# Nanobody edits against a thioesterase domain-containing protein

An arginine flanked by two glutamates marks this site on a thioesterase domain-containing protein. Valines and threonines line the strands beside it, and a glycine-containing loop forms one edge.

Target sequence: MAERESRPLAWLGIETVKAGRGEVALEMEGRPDFADGDRIHRGFLAVLAQSALEGAIAADAVPGQAASGFDLQCNFTGVARAGERLRAVARVVHSGRRTALAECTITGPQGRLIGTATATFQPAEADG

Starting nanobody: EVQLQASGGGLVQAGGSLRLSCAASRSDSIPIKAGWYRQAPGKQRELVASITLLGSTDYPDSVKGRFAISRDNAENTVYLQMNSLKPEDTAVYYCNTEDVYFREFWGQGTQVTVSS

Computed backbone of the complex, before any changes:
Amino acid sequence: MAERESRPLAWLGIETVKAGRGEVALEMEGRPDFADGDRIHRGFLAVLAQSALEGAIAADAVPGQAASGFDLQCNFTGVARAGERLRAVARVVHSGRRTALAECTITGPQGRLIGTATATFQPAEADG
Amino acid sequence: EVQLQASGGGLVQAGGSLRLSCAASRSDSIPIKAGWYRQAPGKQRELVASITLLGSTDYPDSVKGRFAISRDNAENTVYLQMNSLKPEDTAVYYCNTEDVYFREFWGQGTQVTVSS
């Protein structure tokens, strides 16, 4: 039975607006049902960021080679509010034999900074 | 509508140093990447240094170890420290930034001339 595509991306309405070699831009509407009050719960920002980081790694990978993440670190310095369109841009900044590192910037309308994130990935056959 | 002002160029003897600055006059969005490029007469513009918002840098081999890019996000300014300058570094140097919408903004060039 074939596996379906990622359901979190579809459920959250995460859209790819650009993808290229080692770089991805994703967007997501800050729907009110993501908010606690008028602030978007930061867990949804973390899913958006992780999706962009994974996308950047996938866009940089050798065909047929998957990678799995070790960590995700987010720093939230701004606030995402209900009704805002949110954007995450991620890029690979280091690609080595055993690890890759990607960075992500999370912004609101007009590029207002909401936060940053980093993640470390390991190429296929990790833990193997 | 971002205006970039590059400065710090000039004439210097081989082996000398210069520091270029690139200040943005206005920005409503944060640049995710900034860089310096150079163009010598009759040649194509080439990347000299780039830096991301989180501080990751990239340099071509021709300047690696001699040039260092840095940024001050509070002052919205990007710097290029150029050491051990060679006559081959003679060029007009341009700074640029790229925002989260992948819009590129370019400064006016500043001339760097390295005499032997």

All structures and outcomes here are computed, with no affinity measurements behind them. Each mutant is made from and compared with the reference, the best design so far. Edits are always in the binder, and numbering is sequential along each chain, without an antibody scheme.

## Mutant 1: L53I, E98K

Binder Leu53 in CDR2 rests on target Thr105, while Glu98 in CDR3 lies near the target's like-charged Glu23. Predicted binding after these edits is far worse than that of the reference. No reliable complex emerges, so the cause is unclear, but removing an apparent repulsion is not enough here.

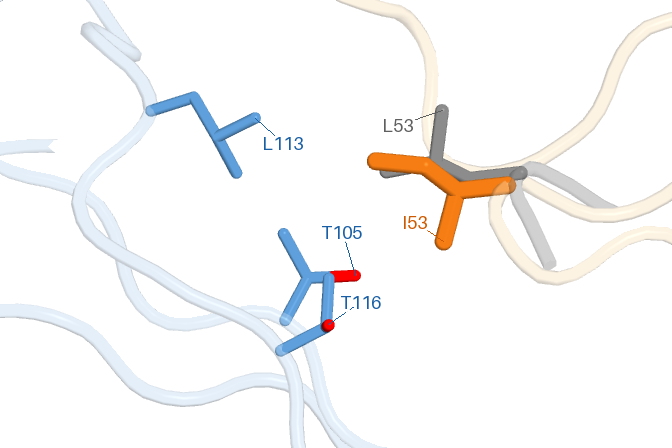
L53I beside target Thr105, Leu113 and Thr116, with the old side chain gray, the new one orange and target residues blue. Throughout, dashed lines are the polar contacts of just the one model drawn; the description keeps to bonds found in a majority of the models.

## Mutant 2: K33Q, L54M

Binder Lys33 in CDR1 sits near target Arg91, another positive charge, and Leu54 in CDR2 contacts target Glu103 and Thr116. This mutant is predicted to be a stronger binder and becomes the reference. Gln33 hydrogen-bonds to Arg91, and Met54 additionally reaches target Ala117 and Thr118. Relieved repulsion, a longer flexible side chain, or both may explain the gain.

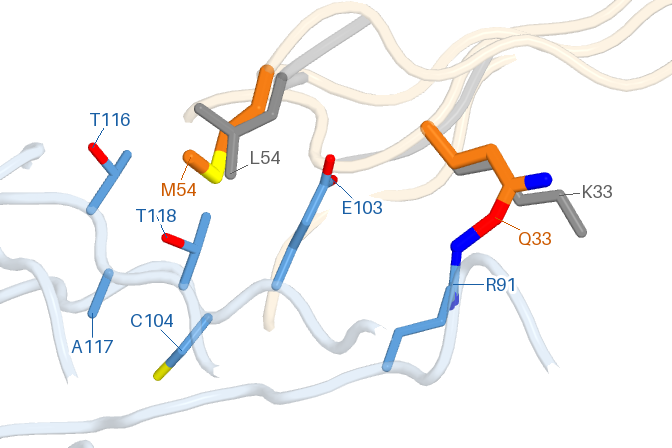
K33Q and L54M with target Arg91, Glu103, Thr116, Ala117 and Thr118.

## Mutant 3: I32G, F102I

Binder Ile32 in CDR1 touches target Thr105, and Phe102 in CDR3 covers target Lys18, Glu23, Ala25 and Val89. If tested, this mutant is expected to come out far behind the reference. It has no dependable placement, plausibly because both edits remove nonpolar surface from the interface.

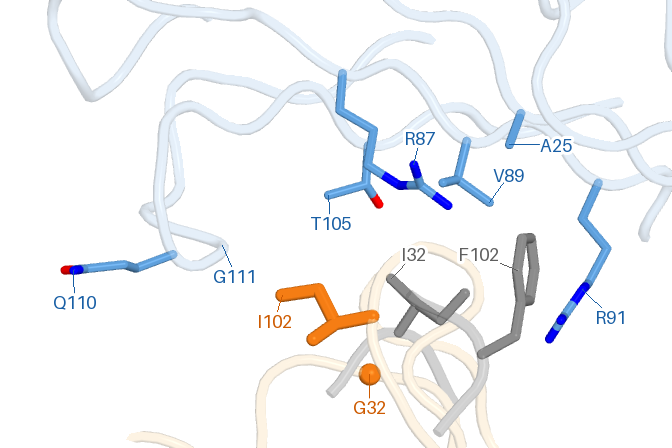
F102I and I32G laid onto the reference pose, with target Ala25, Val89 and Thr105.

## Mutant 4: D28Y, Q33V

Binder Asp28 in CDR1 grazes target Gln110 and Gly111, while Gln33 hydrogen-bonds to target Arg91. What these edits do is sharply reduce predicted binding. The bound arrangement is uncertain. Valine cannot make glutamine's hydrogen bond, though the bulky tyrosine may also contribute.

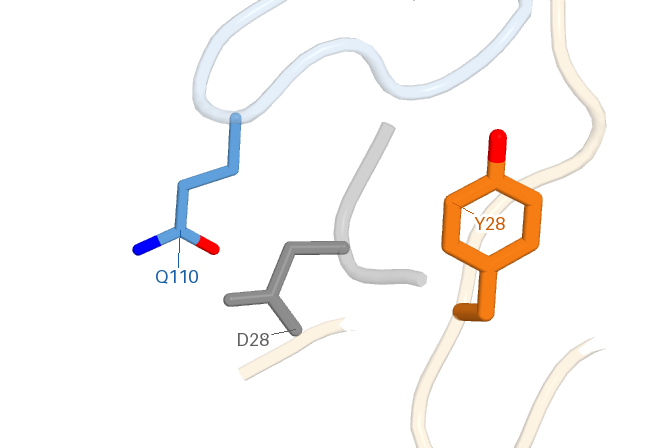
D28Y superimposed on the reference pose, near target Gln110.

## Mutant 5: S29Y, Q33I, Y101H

Binder Ser29 touches target Gly111, and Gln33 pairs with target Arg91. Tyr101 in CDR3 lies against target Arg87 and hydrogen-bonds to the Gly111 backbone. If these edits were made, binding would be expected to suffer badly. No convincing complex is found. Position 33 again loses its polar group, one possible cause among the three.

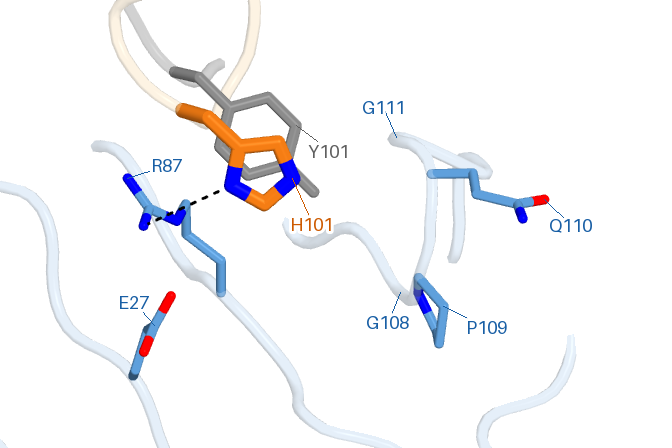
Y101H with target Arg87 and the loop from Gly108 to Gly111.

## Mutant 6: T52V, V100L, Y101F

Binder Thr52 hydrogen-bonds to target Glu103. Binder Val100 touches target Thr107 and has a backbone hydrogen bond to target Arg87, while Tyr101 spans target Arg87 and Gly111. Computed binding after the edits is far worse than the reference's. The new contacts cannot be trusted, but losing two hydrogen-bonding hydroxyls or crowding by leucine could be responsible.

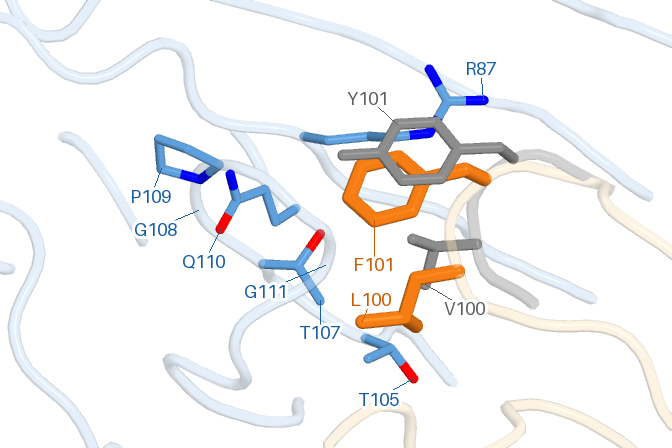
Y101F and V100L placed on the reference pose, with target Arg87, Thr107 and Gly111.

## Mutant 7: L53E, S56K, Y101N

Binder Leu53 skims target Thr105, Leu113 and Thr116. Binder Ser56 touches target Val93 and hydrogen-bonds to target Glu103, and Tyr101 meets target Arg87 and Gly111. This mutant is modelled as a much weaker binder than the reference. It finds no clear position, perhaps because it gives up the serine hydroxyl and the aromatic ring together.

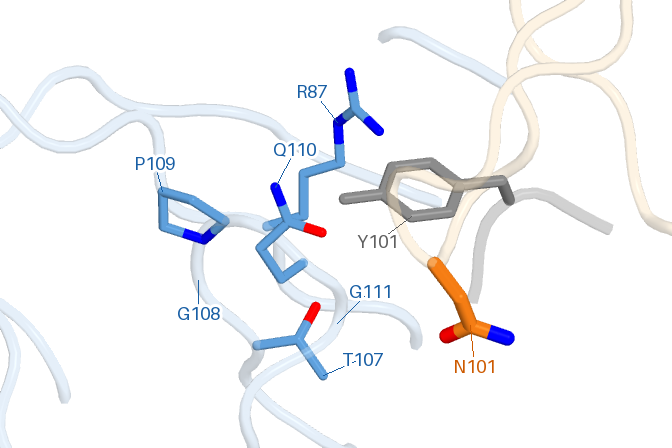
Y101N with target Arg87, Thr107, Pro109 and Gly111.

## Mutant 8: I30V, V100A

Binder Ile30 in CDR1 leans on target Leu113, and Val100 engages target Arg87 and Thr107. If tested, this mutant is expected to come out ahead, so it becomes the reference. Both smaller residues keep those contacts, and Val30 adds a hydrogen bond between its backbone and that of target Gly111. Binder Leu53 settles against Leu113, while Tyr101 loses its bond to Gly111. Trimming may let the loops seat more comfortably.

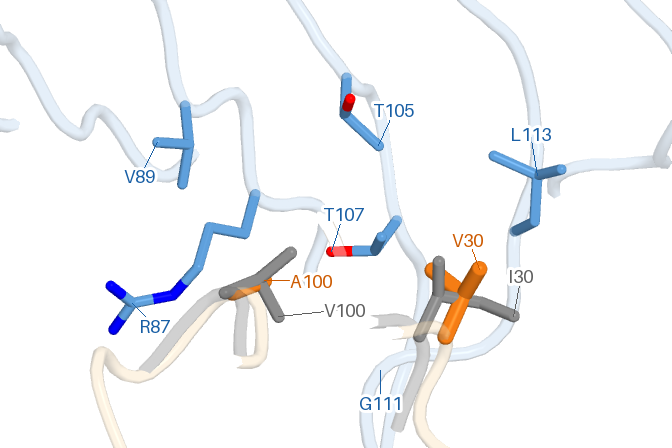
V100A and I30V with target Arg87, Thr107, Gly111 and Leu113.

## Mutant 9: S29G, F102A

Binder Ser29 now shares a backbone hydrogen bond with target Gln110, and Phe102 covers target Lys18, Glu23, Ala25 and Val89. What the pair does is greatly reduce predicted binding. No trustworthy pose results. Alanine probably leaves that patch uncovered, and glycine may loosen CDR1.

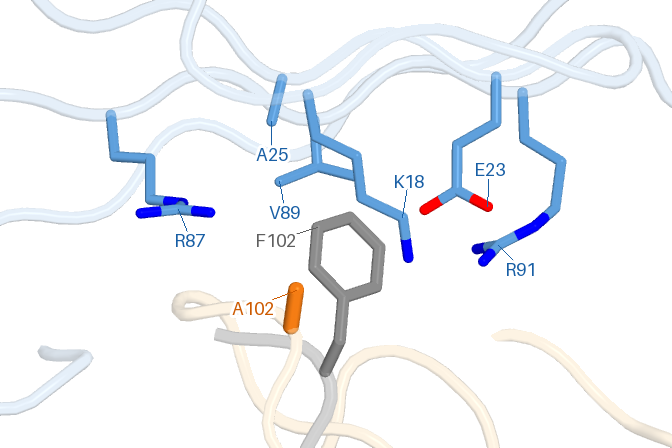
F102A with target Lys18, Glu23, Ala25 and Val89.

## Mutant 10: T52Y, S56K

Binder Thr52 and Ser56 both hydrogen-bond to target Glu103, and Ser56 also touches target Val93. With these edits, predicted binding would be severely compromised. The docking is unresolved. Two short hydroxyl side chains likely meet the carboxylate at a distance that longer residues cannot match, despite lysine's complementary charge.

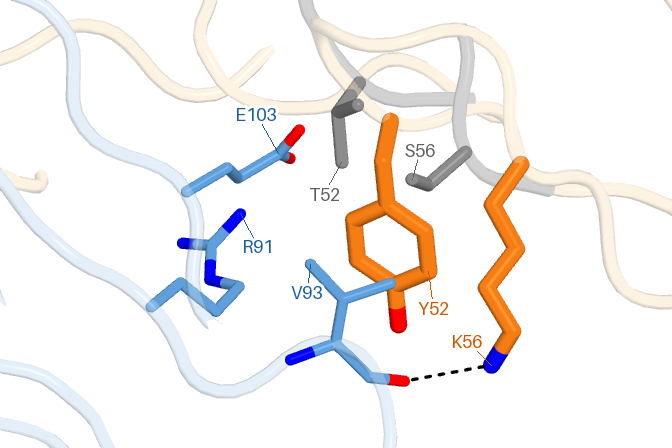
T52Y and S56K with target Arg91, Val93 and Glu103.

## Mutant 11: D58K, A100T, Y101F

Binder Asp58 in CDR2 has no lasting target contact, Ala100 engages target Arg87 and Thr107, and Tyr101 rests on Arg87. Predicted binding after these edits is better than that of the reference, and all three are carried forward.

Thr100 keeps the earlier contacts, hydrogen-bonds to Thr107 and reaches target Val89 and Thr105. Phe101 adds target Pro109, while Lys58 only brushes target Val92 and Val93. Binder Ser29 loses its bond to target Gln110, and Leu53 eases off target Leu113. Threonine's methyl and hydroxyl seem suited to this mixed surface, although no edit's effect is isolated.

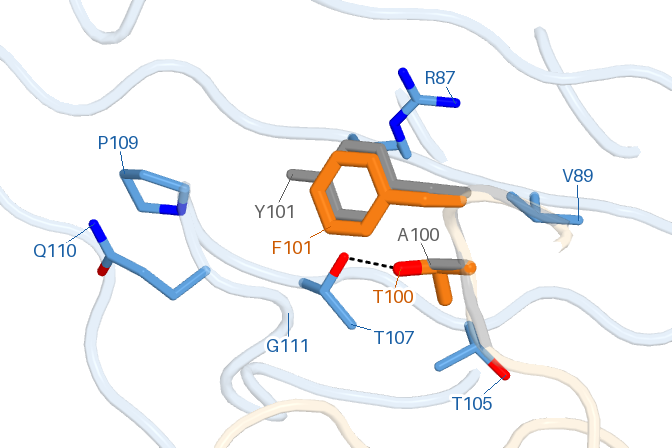
A100T and Y101F with target Arg87, Val89, Thr105, Thr107 and Pro109.

## Mutant 12: I32F, L53N

Binder Ile32 sits on target Val89 and Thr105, and Leu53 lightly touches target Thr105, Leu113 and Thr116. This mutant is predicted to be a far weaker binder than the reference. Yet Phe32 keeps both contacts and adds target Arg91, and Asn53 hydrogen-bonds to Thr105. The contacts do not explain the loss.

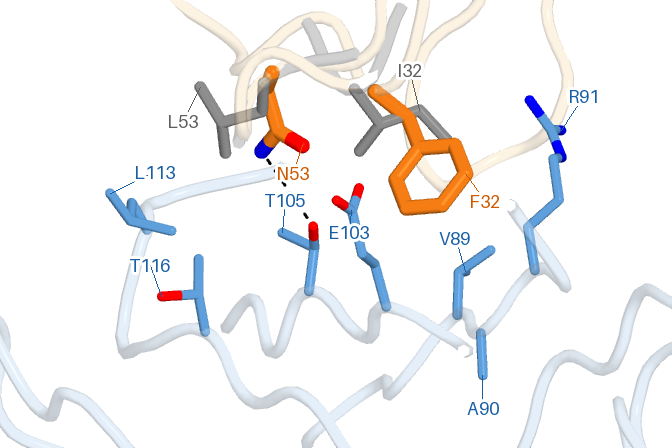
I32F and L53N with target Val89, Arg91, Thr105 and Leu113.

## Mutant 13: Q33D, E98T

Binder Gln33 and Glu98 both hold target Arg91, by a hydrogen bond and a salt bridge respectively. If tested, this mutant is expected to fall far behind the reference. Asp33 takes over the salt bridge, while Thr98 scarcely reaches Arg91. Binder Thr100 trades its backbone bond to target Arg87 for simple packing and leaves target Val89. Relocating the acid may therefore unseat CDR3.

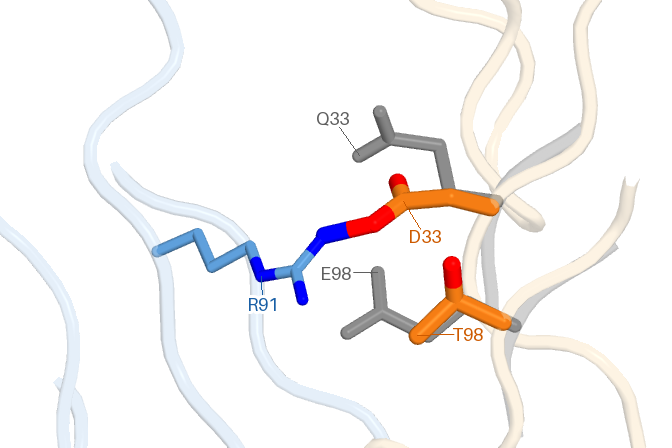
Q33D and E98T with target Arg91.

## Mutant 14: S56T, K58G, F101Y

Binder Ser56 engages target Val93 and Glu103, Lys58 brushes target Val92 and Val93, and Phe101 lies on target Arg87 and Pro109. What these edits do is reduce predicted binding. Thr56 keeps serine's contacts, Gly58 has no steady partner, and Tyr101 retains only Arg87. Binder Leu53 gains packing with target Thr105, but Ile32 leaves target Val89. The lost nonpolar contacts may outweigh that gain.

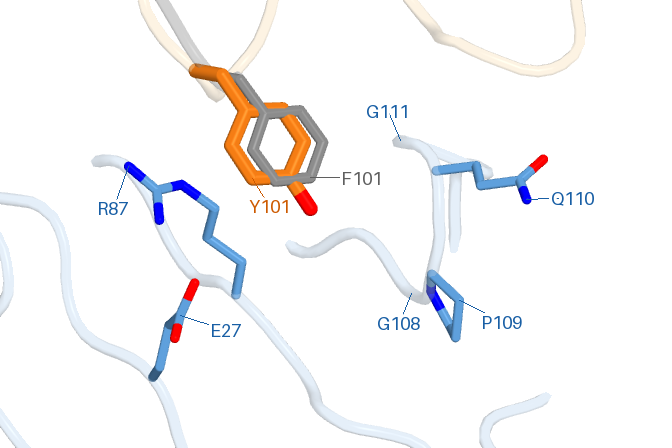
F101Y with target Glu27, Arg87 and Pro109.

## Mutant 15: D28G, V30Y, F102N

Binder Asp28 grazes the target loop, Val30 holds target Gly111 and Leu113, and Phe102 covers the patch around target Ala25. If these edits were made, binding would be expected to drop steeply. No credible complex appears. Polar asparagine probably replaces the ring poorly, and tyrosine may crowd the loop.

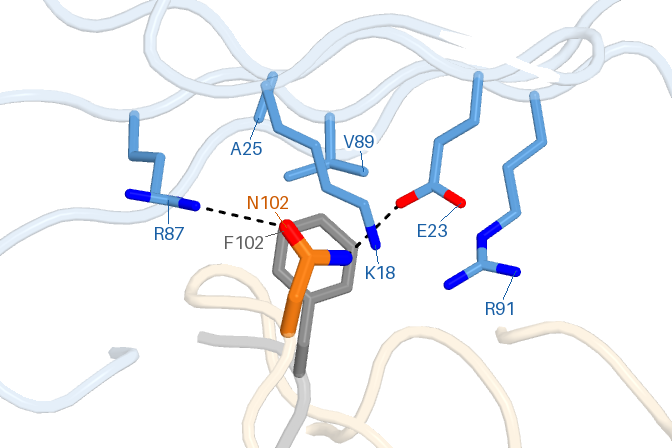
F102N with target Lys18, Glu23, Ala25 and Val89.

## Mutant 16: S29Y, P31F, I32V

Binder Ser29 skims target Gln110 and Gly111, Pro31 has no consistent partner, and Ile32 contacts target Val89 and Thr105. Modelled binding after these edits is far worse than the reference's. The binder's placement is uncertain. Two new aromatic rings and the loss of proline's rigidity could reshape CDR1.

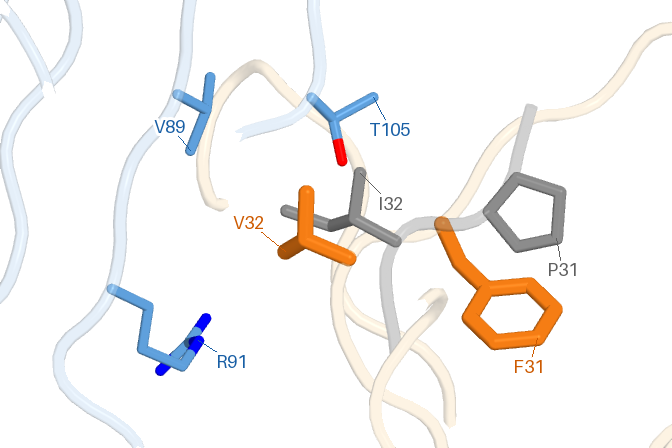
I32V and P31F with target Val89, Arg91 and Thr105.

## Mutant 17: S29E, I32S, F101Y

Binder Ser29 borders the target loop, Ile32 sits on target Val89 and Thr105, and Phe101 meets target Arg87 and Pro109. This mutant is computed to be a much weaker binder than the reference. No well-defined complex forms. Serine presumably sacrifices isoleucine's hydrophobic packing, though the other edits may share the blame.

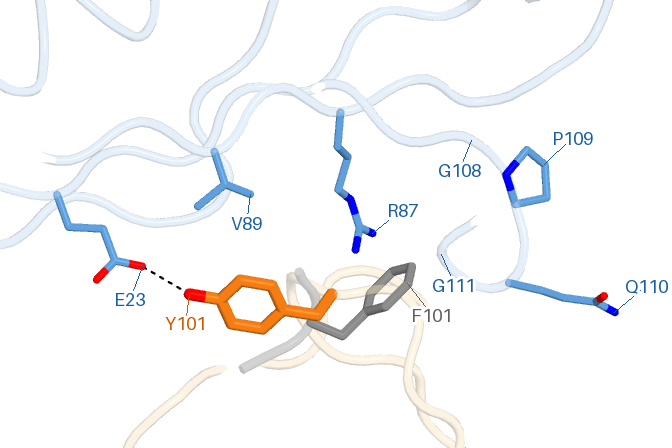
F101Y with target Arg87, Val89 and Pro109.

## The best design

Mutant 11 is the best overall, carrying I30V, K33Q, L54M, D58K, V100T and Y101F relative to the start. Its predicted binding is far better than the starting nanobody's, and its interface is modelled with confidence.

Final sequence: EVQLQASGGGLVQAGGSLRLSCAASRSDSVPIQAGWYRQAPGKQRELVASITLMGSTKYPDSVKGRFAISRDNAENTVYLQMNSLKPEDTAVYYCNTEDTFFREFWGQGTQVTVSS

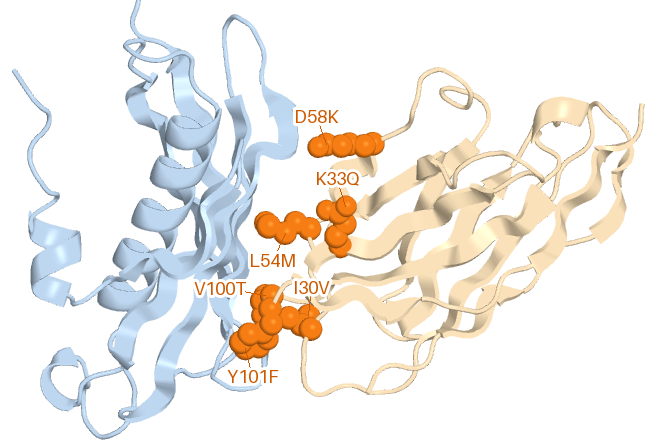
The final complex, with the target pale blue, the binder pale orange and side chains that differ from the start as orange spheres.

## What this target wants

Because every mutant combines edits, preferences at single positions are inferred. The predictions favor neutral Gln33 and acidic Glu98 around target Arg91, and the short hydroxyls of Thr52 and Ser56 at target Glu103, with flexible Met54 alongside.

For packing, they favor aliphatic Val30 on target Leu113 and Ile32 on target Val89 and Thr105. In CDR3, compact Thr100 suits target Thr107, aromatic Phe101 suits target Arg87 and Pro109, and Phe102 covers the patch around target Ala25.

The predictions argue against removing the binder's rings at 101 or 102, resizing Ile32, making position 33 nonpolar, putting long side chains at 52 or 56, or removing the acid at 98. Added contacts alone do not guarantee better predicted binding.